Student: The target is a DUF4258 domain-containing protein from the Parcubacteria group. What site does the nanobody face?

Target sequence: MFFKYPQNDQRFIWTRHAIEKMKYYGLSEQKLRKLFYKHKREEEGIAPATIAIMNTVGSSKRPTEIWLMYQLTKDQKVKIITAWRYPGVSKKQEIPIPDDIMLTLQK

Starting nanobody: QVQLQESGGGLVQPGGSLRLSCAASGSVSSILFIGWYRQPPGKQREWVATISKGGVKLYADSVKGRFAISRDNAKNTVYLQMNDLKPEDTAVYYCNAILRDTISWGQGTQVTVSS

Computed backbone of the complex, before any changes:
């Protein structure tokens, strides 16, 4: 389907990689903005100076999670590094990062 | 509206320790992040450490392992424990609070590390 590109503003900067993952996983700008302001869990991210946040979506029989990893910039904006869906329930302090994203973050 | 008051700065010898406090008042429930920044003499202000609303702690590489940020929610106060201080840590230290649509800054507290 069509994908609406997110727009940078005073608070959020959307990286090219994050936009590619939003397209791949069907994650809208609105959904990720809501996740930023209200999330179920927050973890220290795996890349330097990053934070990963999540919410649960789906049903109790088919639980899924949506994830967003971001970095605070020098001018205190939220730079969205990546986002994904996880088909399951992650454990506390676990960040279930897809392999392709993990390889990108480790460069 | 959030107001921030730093305290705990002073003169300390190299290798010494100091604890800075950042007391927040006002609409403290709307704070997303509290961070520490410092401005060394003649240099630009640089990021030191941040604590998120959820308690995640982030540090600049230059202070990692020596500084520890913490929070006392009952007192609405964030602390920066600074250990193994070096002359290059000399700066005015500022805390700030990032809210949804604005950033509040404290007035700053001087830290001087001198032999």
């Amino acid at each position: 389907m069509f994908f609406k590109y997110p727009q940078n503003d005073q608070r959020f900067i959307w990286t090219r990689h994050a936009i590619e993952k939003m397209k791949y996983y069907g994650l809208s700008e609105q959904k990720l903005r809501k996740l930023f302001y209200k999330h179920k869990r927050e973890e220290e991210g795996i890349a330097p100076a990053t934070i990963a946040i999540m919410n649960t979506v789906g049903s109790s029989k088919r639980p899924t999670e949506i994830w967003l990893m971001y970095q605070l910039t020098k001018d205190q904006k939220v730079k969205i590094i990546t986002a994904w869906r996880y088909p399951g329930v992650s454990k506390k302090q676990e960040i279930p990062i897809p392999d392709d994203i993990m390889l990108t973050l480790q460069k | 509206q959030v107001q921030l008051q730093e305290s705990g700065g002073g003169l300390v010898q190299p290798g010494g320790s100091l604890r800075l406090s950042c007391a927040a008042s006002g609409s403290v429930s709307s704070i997303l992040f509290i961070g520490w920044y410092r401005q060394p003499p003649g240099k630009q202000r640089e990021w030191v450490a941040t604590i998120s609303k959820g308690g995640v702690k982030l540090y600049a590489d230059s202070v990692k392992g020596r500084f520890a940020i913490s929070r006392d929610n009952a007192k609405n106060t964030v602390y920066l424990q600074m250990n193994d201080l070096k002359p290059e840590d000399t700066a005015v230290y500022y805390c700030n609070a990032i809210l949804r649509d604005t950033i509040s800054w404290g007035q700053g507290t001087q830290v001087t590390v001198s032999s």

Tutor: The target site includes helix residues F36 and Y37, strand residues such as E42, I51, L72 and Q76, and loop residue R11. Numbering is sequential along each chain, without an antibody scheme. All structures and outcomes here are computed predictions, not measurements.

Student: Rate I103→V in the binder: does it help, hurt or do neither?

Tutor: It is predicted to help. This CDR3 residue rests against target Q76 before and after, so the contacts don't explain the gain from a smaller side chain. The candidate becomes the parent sequence, on which further mutations are made.

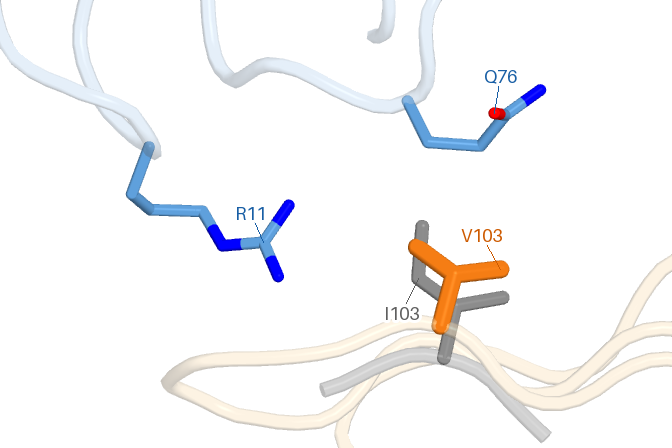
Binder I103→V near target R11 and Q76, with the old side chain gray, the new one orange and target residues blue. These views use one predicted model apiece and draw its polar contacts as dashes; the text counts only contacts that most of the models share.

Student: Is the L32→V candidate worse at binding than the parent sequence?

Tutor: Yes, it is predicted to be far worse, and is dropped. In CDR1, leucine touches target Y37, while valine touches both F36 and Y37. That doesn't explain the loss, though a shorter, beta-branched side chain may fit these rings less snugly.

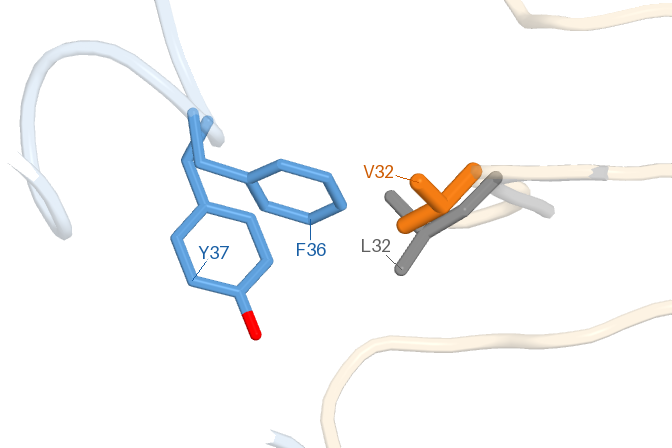
Binder L32→V beside target F36 and Y37.

Student: What would you expect from D101→E with T102→G?

Tutor: Expect stronger binding, probably. Both CDR3 positions only graze target R11 before and after, and 101 loses a faint touch with Q10. Elsewhere, binder L32 gains contact with target F36. The loop may settle differently, but neither mutation can be credited alone. Both enter the parent sequence.

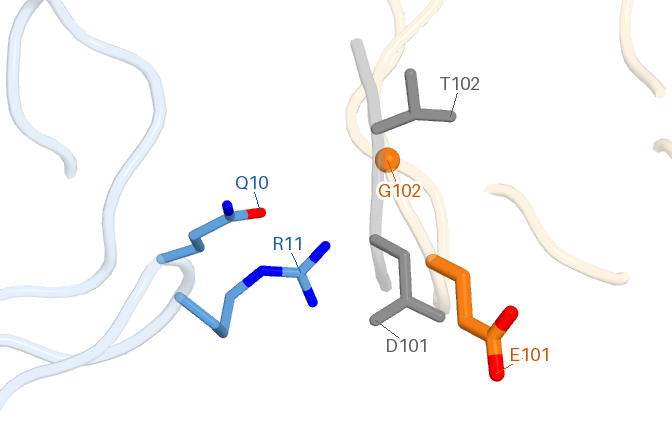
Binder D101→E and T102→G with target Q10 and R11.

Student: How do G55→D and G102→D alter the interaction?

Tutor: The modelled interaction is diminished, so neither stays. Position 55 in CDR2 still skims target E42, while D102 turns a glancing contact with target R11 into a backbone hydrogen bond. Placing an acid near E42 might outweigh that bond, as might losing glycine's flexibility.

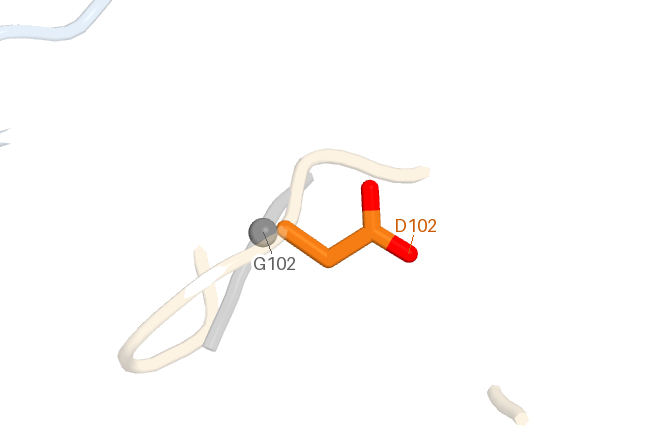
Binder G102→D, with no target residue close enough to draw.

Student: Assess whether F33→H with L99→P damages binding.

Tutor: It does; predicted binding suffers badly, and the pair is discarded. In the parent sequence, F33 in CDR1 lies against target F36, Y70 and L72, and the backbone of L99 in CDR3 hydrogen-bonds to target R11. The candidate cannot be placed reliably. Histidine may be too polar for that patch, or proline may distort the loop.

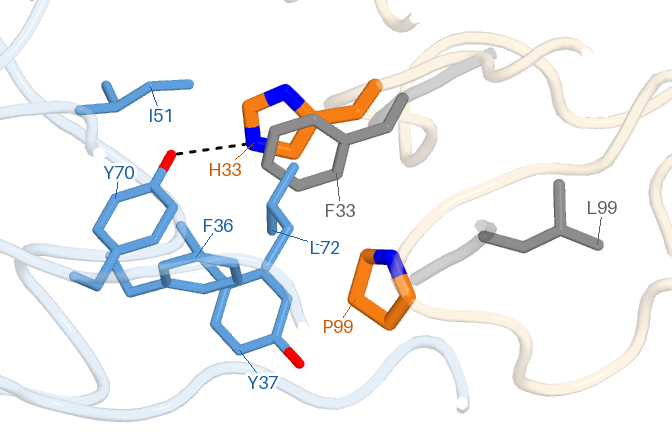
Binder F33→H and L99→P with target F36, Y37, I51, Y70 and L72.

Student: Is S52→V with L58→D helpful, harmful or neutral?

Tutor: Very harmful, by prediction, so the parent sequence stands. In its CDR2, S52 hydrogen-bonds to target E42 and L58 leans on target A49 and I51. No trustworthy arrangement emerges for the candidate. Plausibly, valine misses serine's hydroxyl, and aspartate's charge suits a nonpolar surface poorly.

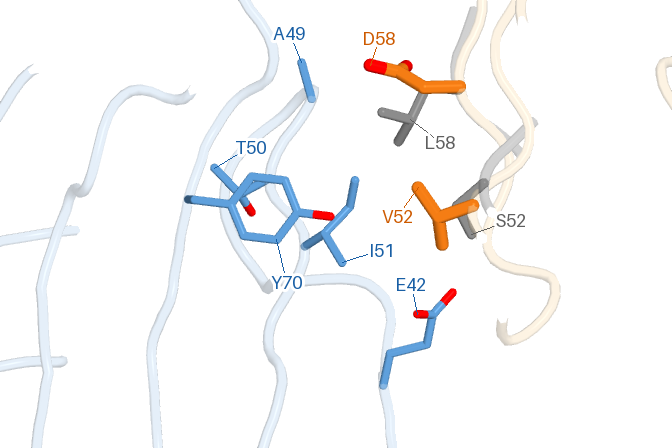
Binder S52→V and L58→D with target E42, A49, T50, I51 and Y70.

Student: Does the K53→S candidate bind worse than the parent sequence?

Tutor: No, they're predicted to be comparable. Neither residue at this CDR2 position holds a steady contact with the target, which may explain the tolerance, although binder L32 loses its contact with target Y37. The parent sequence keeps K53.

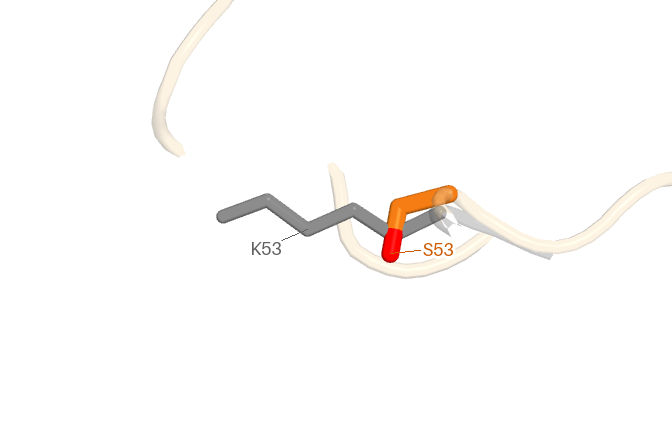
Binder K53→S, with no target residue near enough to show.

Student: What should I expect if F33→L and I98→F are applied?

Tutor: Expect stronger binding, most likely. L33 keeps target L72 but gives up F36 and Y70. In CDR3, I98 touches target L72 and Q76, whereas F98 also reaches R11, F36 and V78. Binder R100 gains a hydrogen bond to the backbone of target Y37, while binder V56 loses target I51. The ring at 98 may fill space freed at 33, though the mutations aren't separated. Both join the parent sequence.

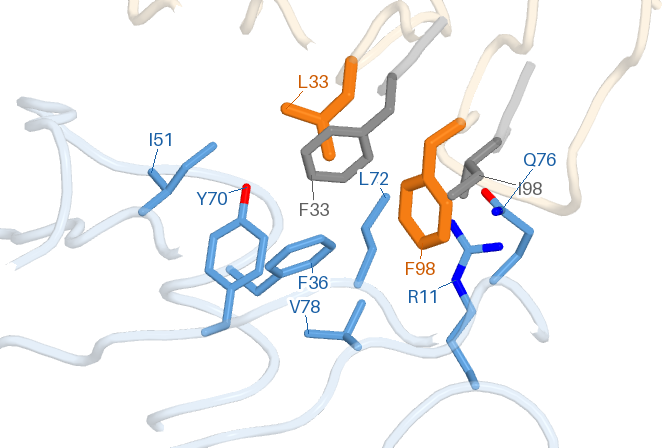
Binder F33→L and I98→F with target R11, F36, I51, Y70, L72, Q76 and V78.

Student: State how S52→N with L58→K changes the interaction.

Tutor: The computed interaction is greatly diminished, and both are left behind. In the parent sequence, S52 bonds to target E42, and L58 now spans target E44, A49, T50 and I51. The candidate's placement is uncertain. Asparagine may be too large at 52, or lysine too polar at 58.

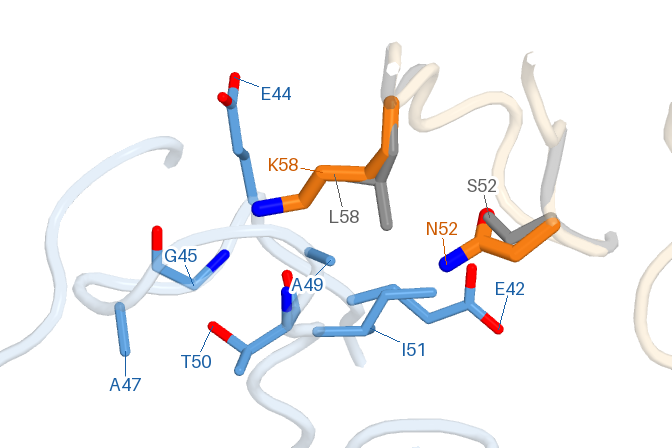
Binder S52→N and L58→K, laid onto the earlier design's pose, with target E42, E44, G45, A47, A49, T50 and I51.

Student: Does L33→V with F98→E damage binding?

Tutor: It does, severely in the prediction, so neither is kept. Position 33 still touches target L72, but 98 trades its broad packing for a salt bridge with target R11. Binder Y37 and N96 gain contacts with target Q76, while G102 loses the backbone hydrogen bond to R11 that it has in the parent sequence. A charge pair seems a poor substitute for the ring, though valine may contribute.

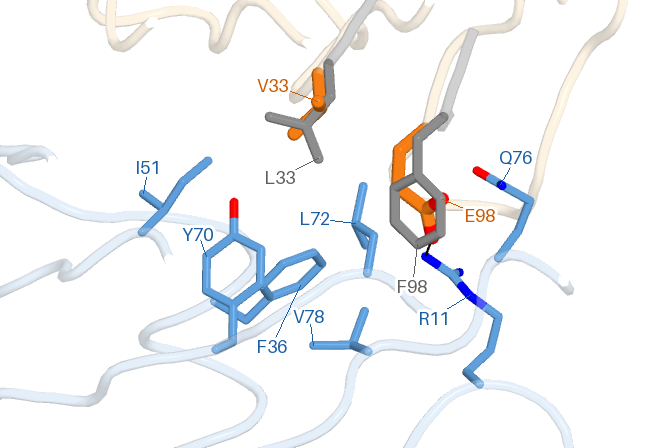
Binder L33→V and F98→E with target R11, F36, I51, Y70, L72, Q76 and V78.

Student: How would you rate G54→E with F98→Y?

Tutor: The pair is predicted to hurt, and is set aside. In CDR2, E54 keeps glycine's backbone hydrogen bond to target E42 and adds packing and a bond to that residue's backbone, but brings like charges together. Y98 keeps the ring's contacts and adds a hydrogen bond to target R11. Binder L33 gains target Y70, while G102 loses its bond to R11. Repulsion or that lost bond could outweigh the additions.

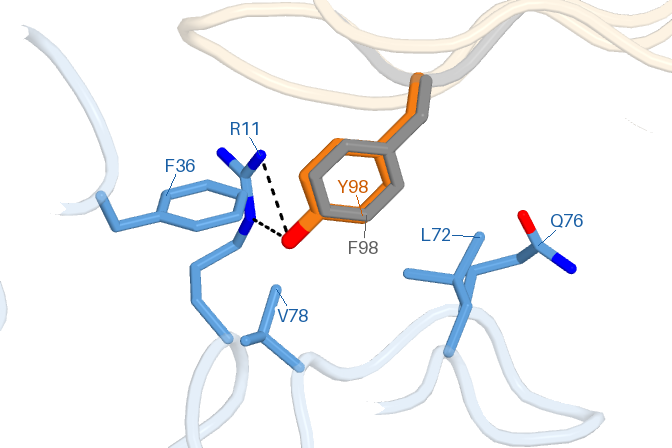
Binder F98→Y with target R11, F36, L72, Q76 and V78.

Student: Is the candidate with L33→P and K57→L a weaker binder?

Tutor: Yes, far weaker as modelled, so the parent sequence holds. There, L33 meets target L72, and K57 in CDR2 only brushes target E44. The candidate has no dependable bound structure. Proline may bend CDR1 out of shape, but its effect isn't isolated.

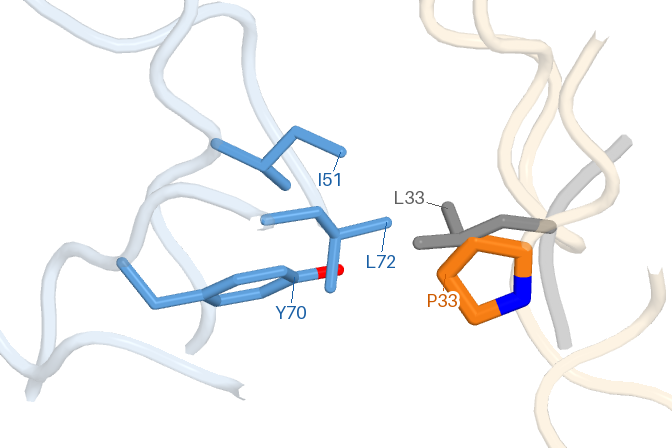
Binder L33→P with target I51, Y70 and L72.

Student: What would S52→R with K53→H do against the target?

Tutor: Expect much weaker binding; neither is adopted. In place of serine's hydrogen bond, R52 forms a salt bridge with target E42, presses against E42 and I51, and hydrogen-bonds to H39 and Y70. Binder position 53 hardly reaches E42 either way. These contacts don't explain the loss, though accommodating arginine might strain the interface.

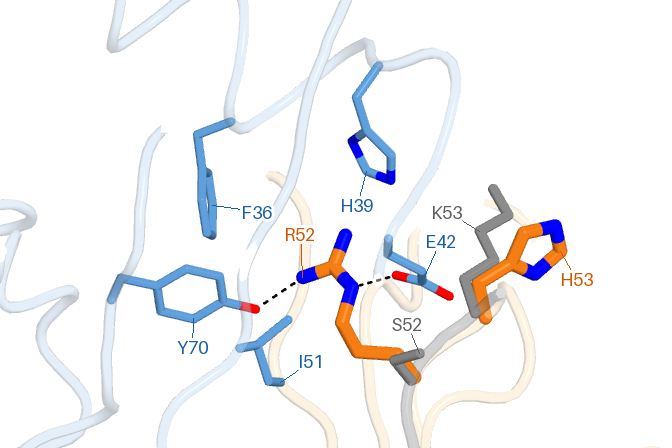
Binder S52→R and K53→H with target F36, H39, E42, I51 and Y70.

Student: How does G54→D with F98→Y affect the interaction?

Tutor: The predicted interaction is sharply diminished, and the parent sequence stays. Like E54, D54 retains the backbone bond and adds contacts with target E42 while putting negative charge beside it. Y98 again adds a bond to target R11, and binder G102 loses its own. Since both candidates share Y98, aspartate appears less tolerated than glutamate at 54, perhaps because its shorter chain cannot turn the charge away.

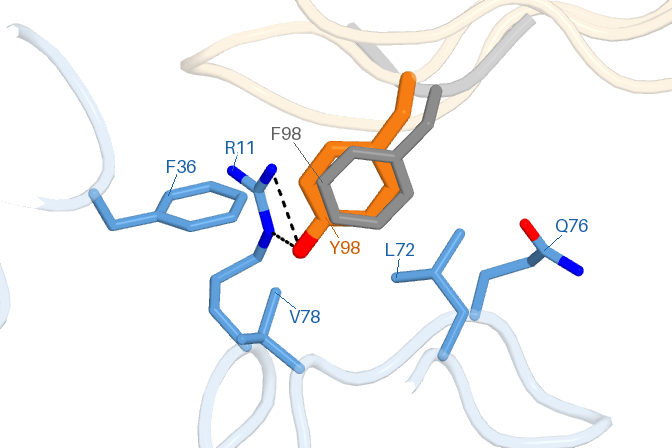
Binder F98→Y among target R11, F36, L72, Q76 and V78.

Student: Assess whether L58→K with F98→D harms binding.

Tutor: It does; computed binding suffers heavily, and both are rejected. In the parent sequence, L58 covers the target patch around A49 and I51, and F98 the one around F36 and L72. The candidate's contacts are unresolved, but putting charges on both patches probably sacrifices hydrophobic packing.

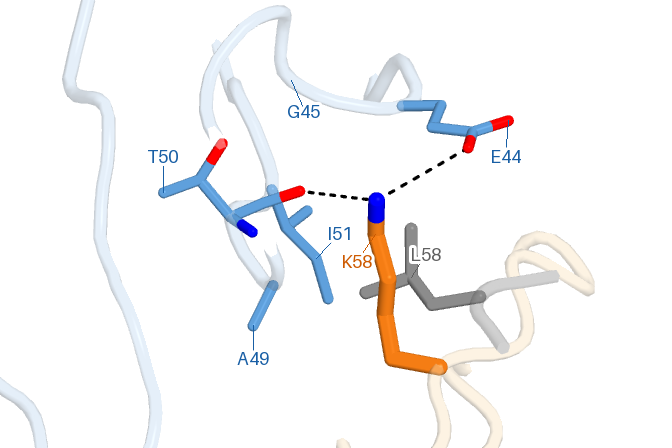
Binder L58→K with target E44, G45, A49, T50 and I51.

Student: Does S52→R alone help, hurt or change nothing?

Tutor: It is predicted to hurt greatly, so S52 stays. Serine hydrogen-bonds to target E42, whereas the arginine candidate finds no convincing placement. This mutation therefore does harm without K53→H, suggesting that size matters more here than opposite charge.

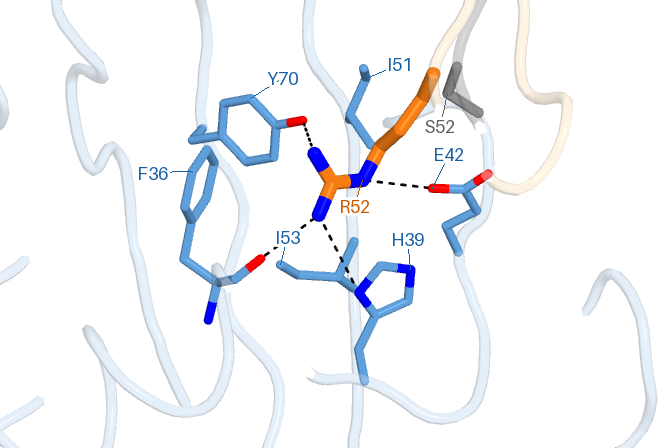
Binder S52→R with target F36, H39, E42, I51, I53 and Y70.

Student: Which design is best overall?

Tutor: The one carrying F33→L, I98→F, D101→E, T102→G and I103→V. It is predicted to bind far better than the start, with a confidently modelled interface.

Final sequence: QVQLQESGGGLVQPGGSLRLSCAASGSVSSILLIGWYRQPPGKQREWVATISKGGVKLYADSVKGRFAISRDNAKNTVYLQMNDLKPEDTAVYYCNAFLREGVSWGQGTQVTVSS

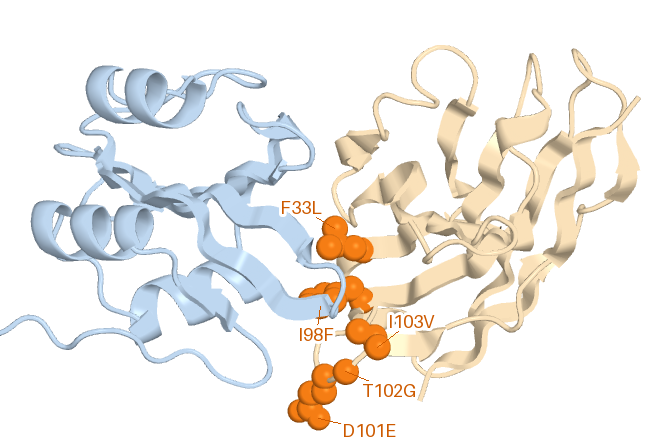
The final complex, with the target pale blue, the binder pale orange and side chains that differ from the start as orange spheres.

Student: What does this target want from a binder?

Tutor: The predictions favor phenylalanine at binder 98, against target R11, F36, L72, Q76 and V78, paired with leucine at 33. They also favor leucine at 32 against target F36 and Y37, leucine at 58 over target A49 and I51, and valine at 103 beside target Q76. For polar contacts, they favor small S52 and G54 bonding to target E42, and a CDR3 backbone that bonds to target R11 through L99, R100 and G102.

They disfavor valine at 32 and arginine at 52. From paired mutations only, they also argue against charges at 58 or 98, acids at 54 or 55, and proline at 33 or 99. Extra hydrogen bonds or salt bridges do not by themselves mean better predicted binding.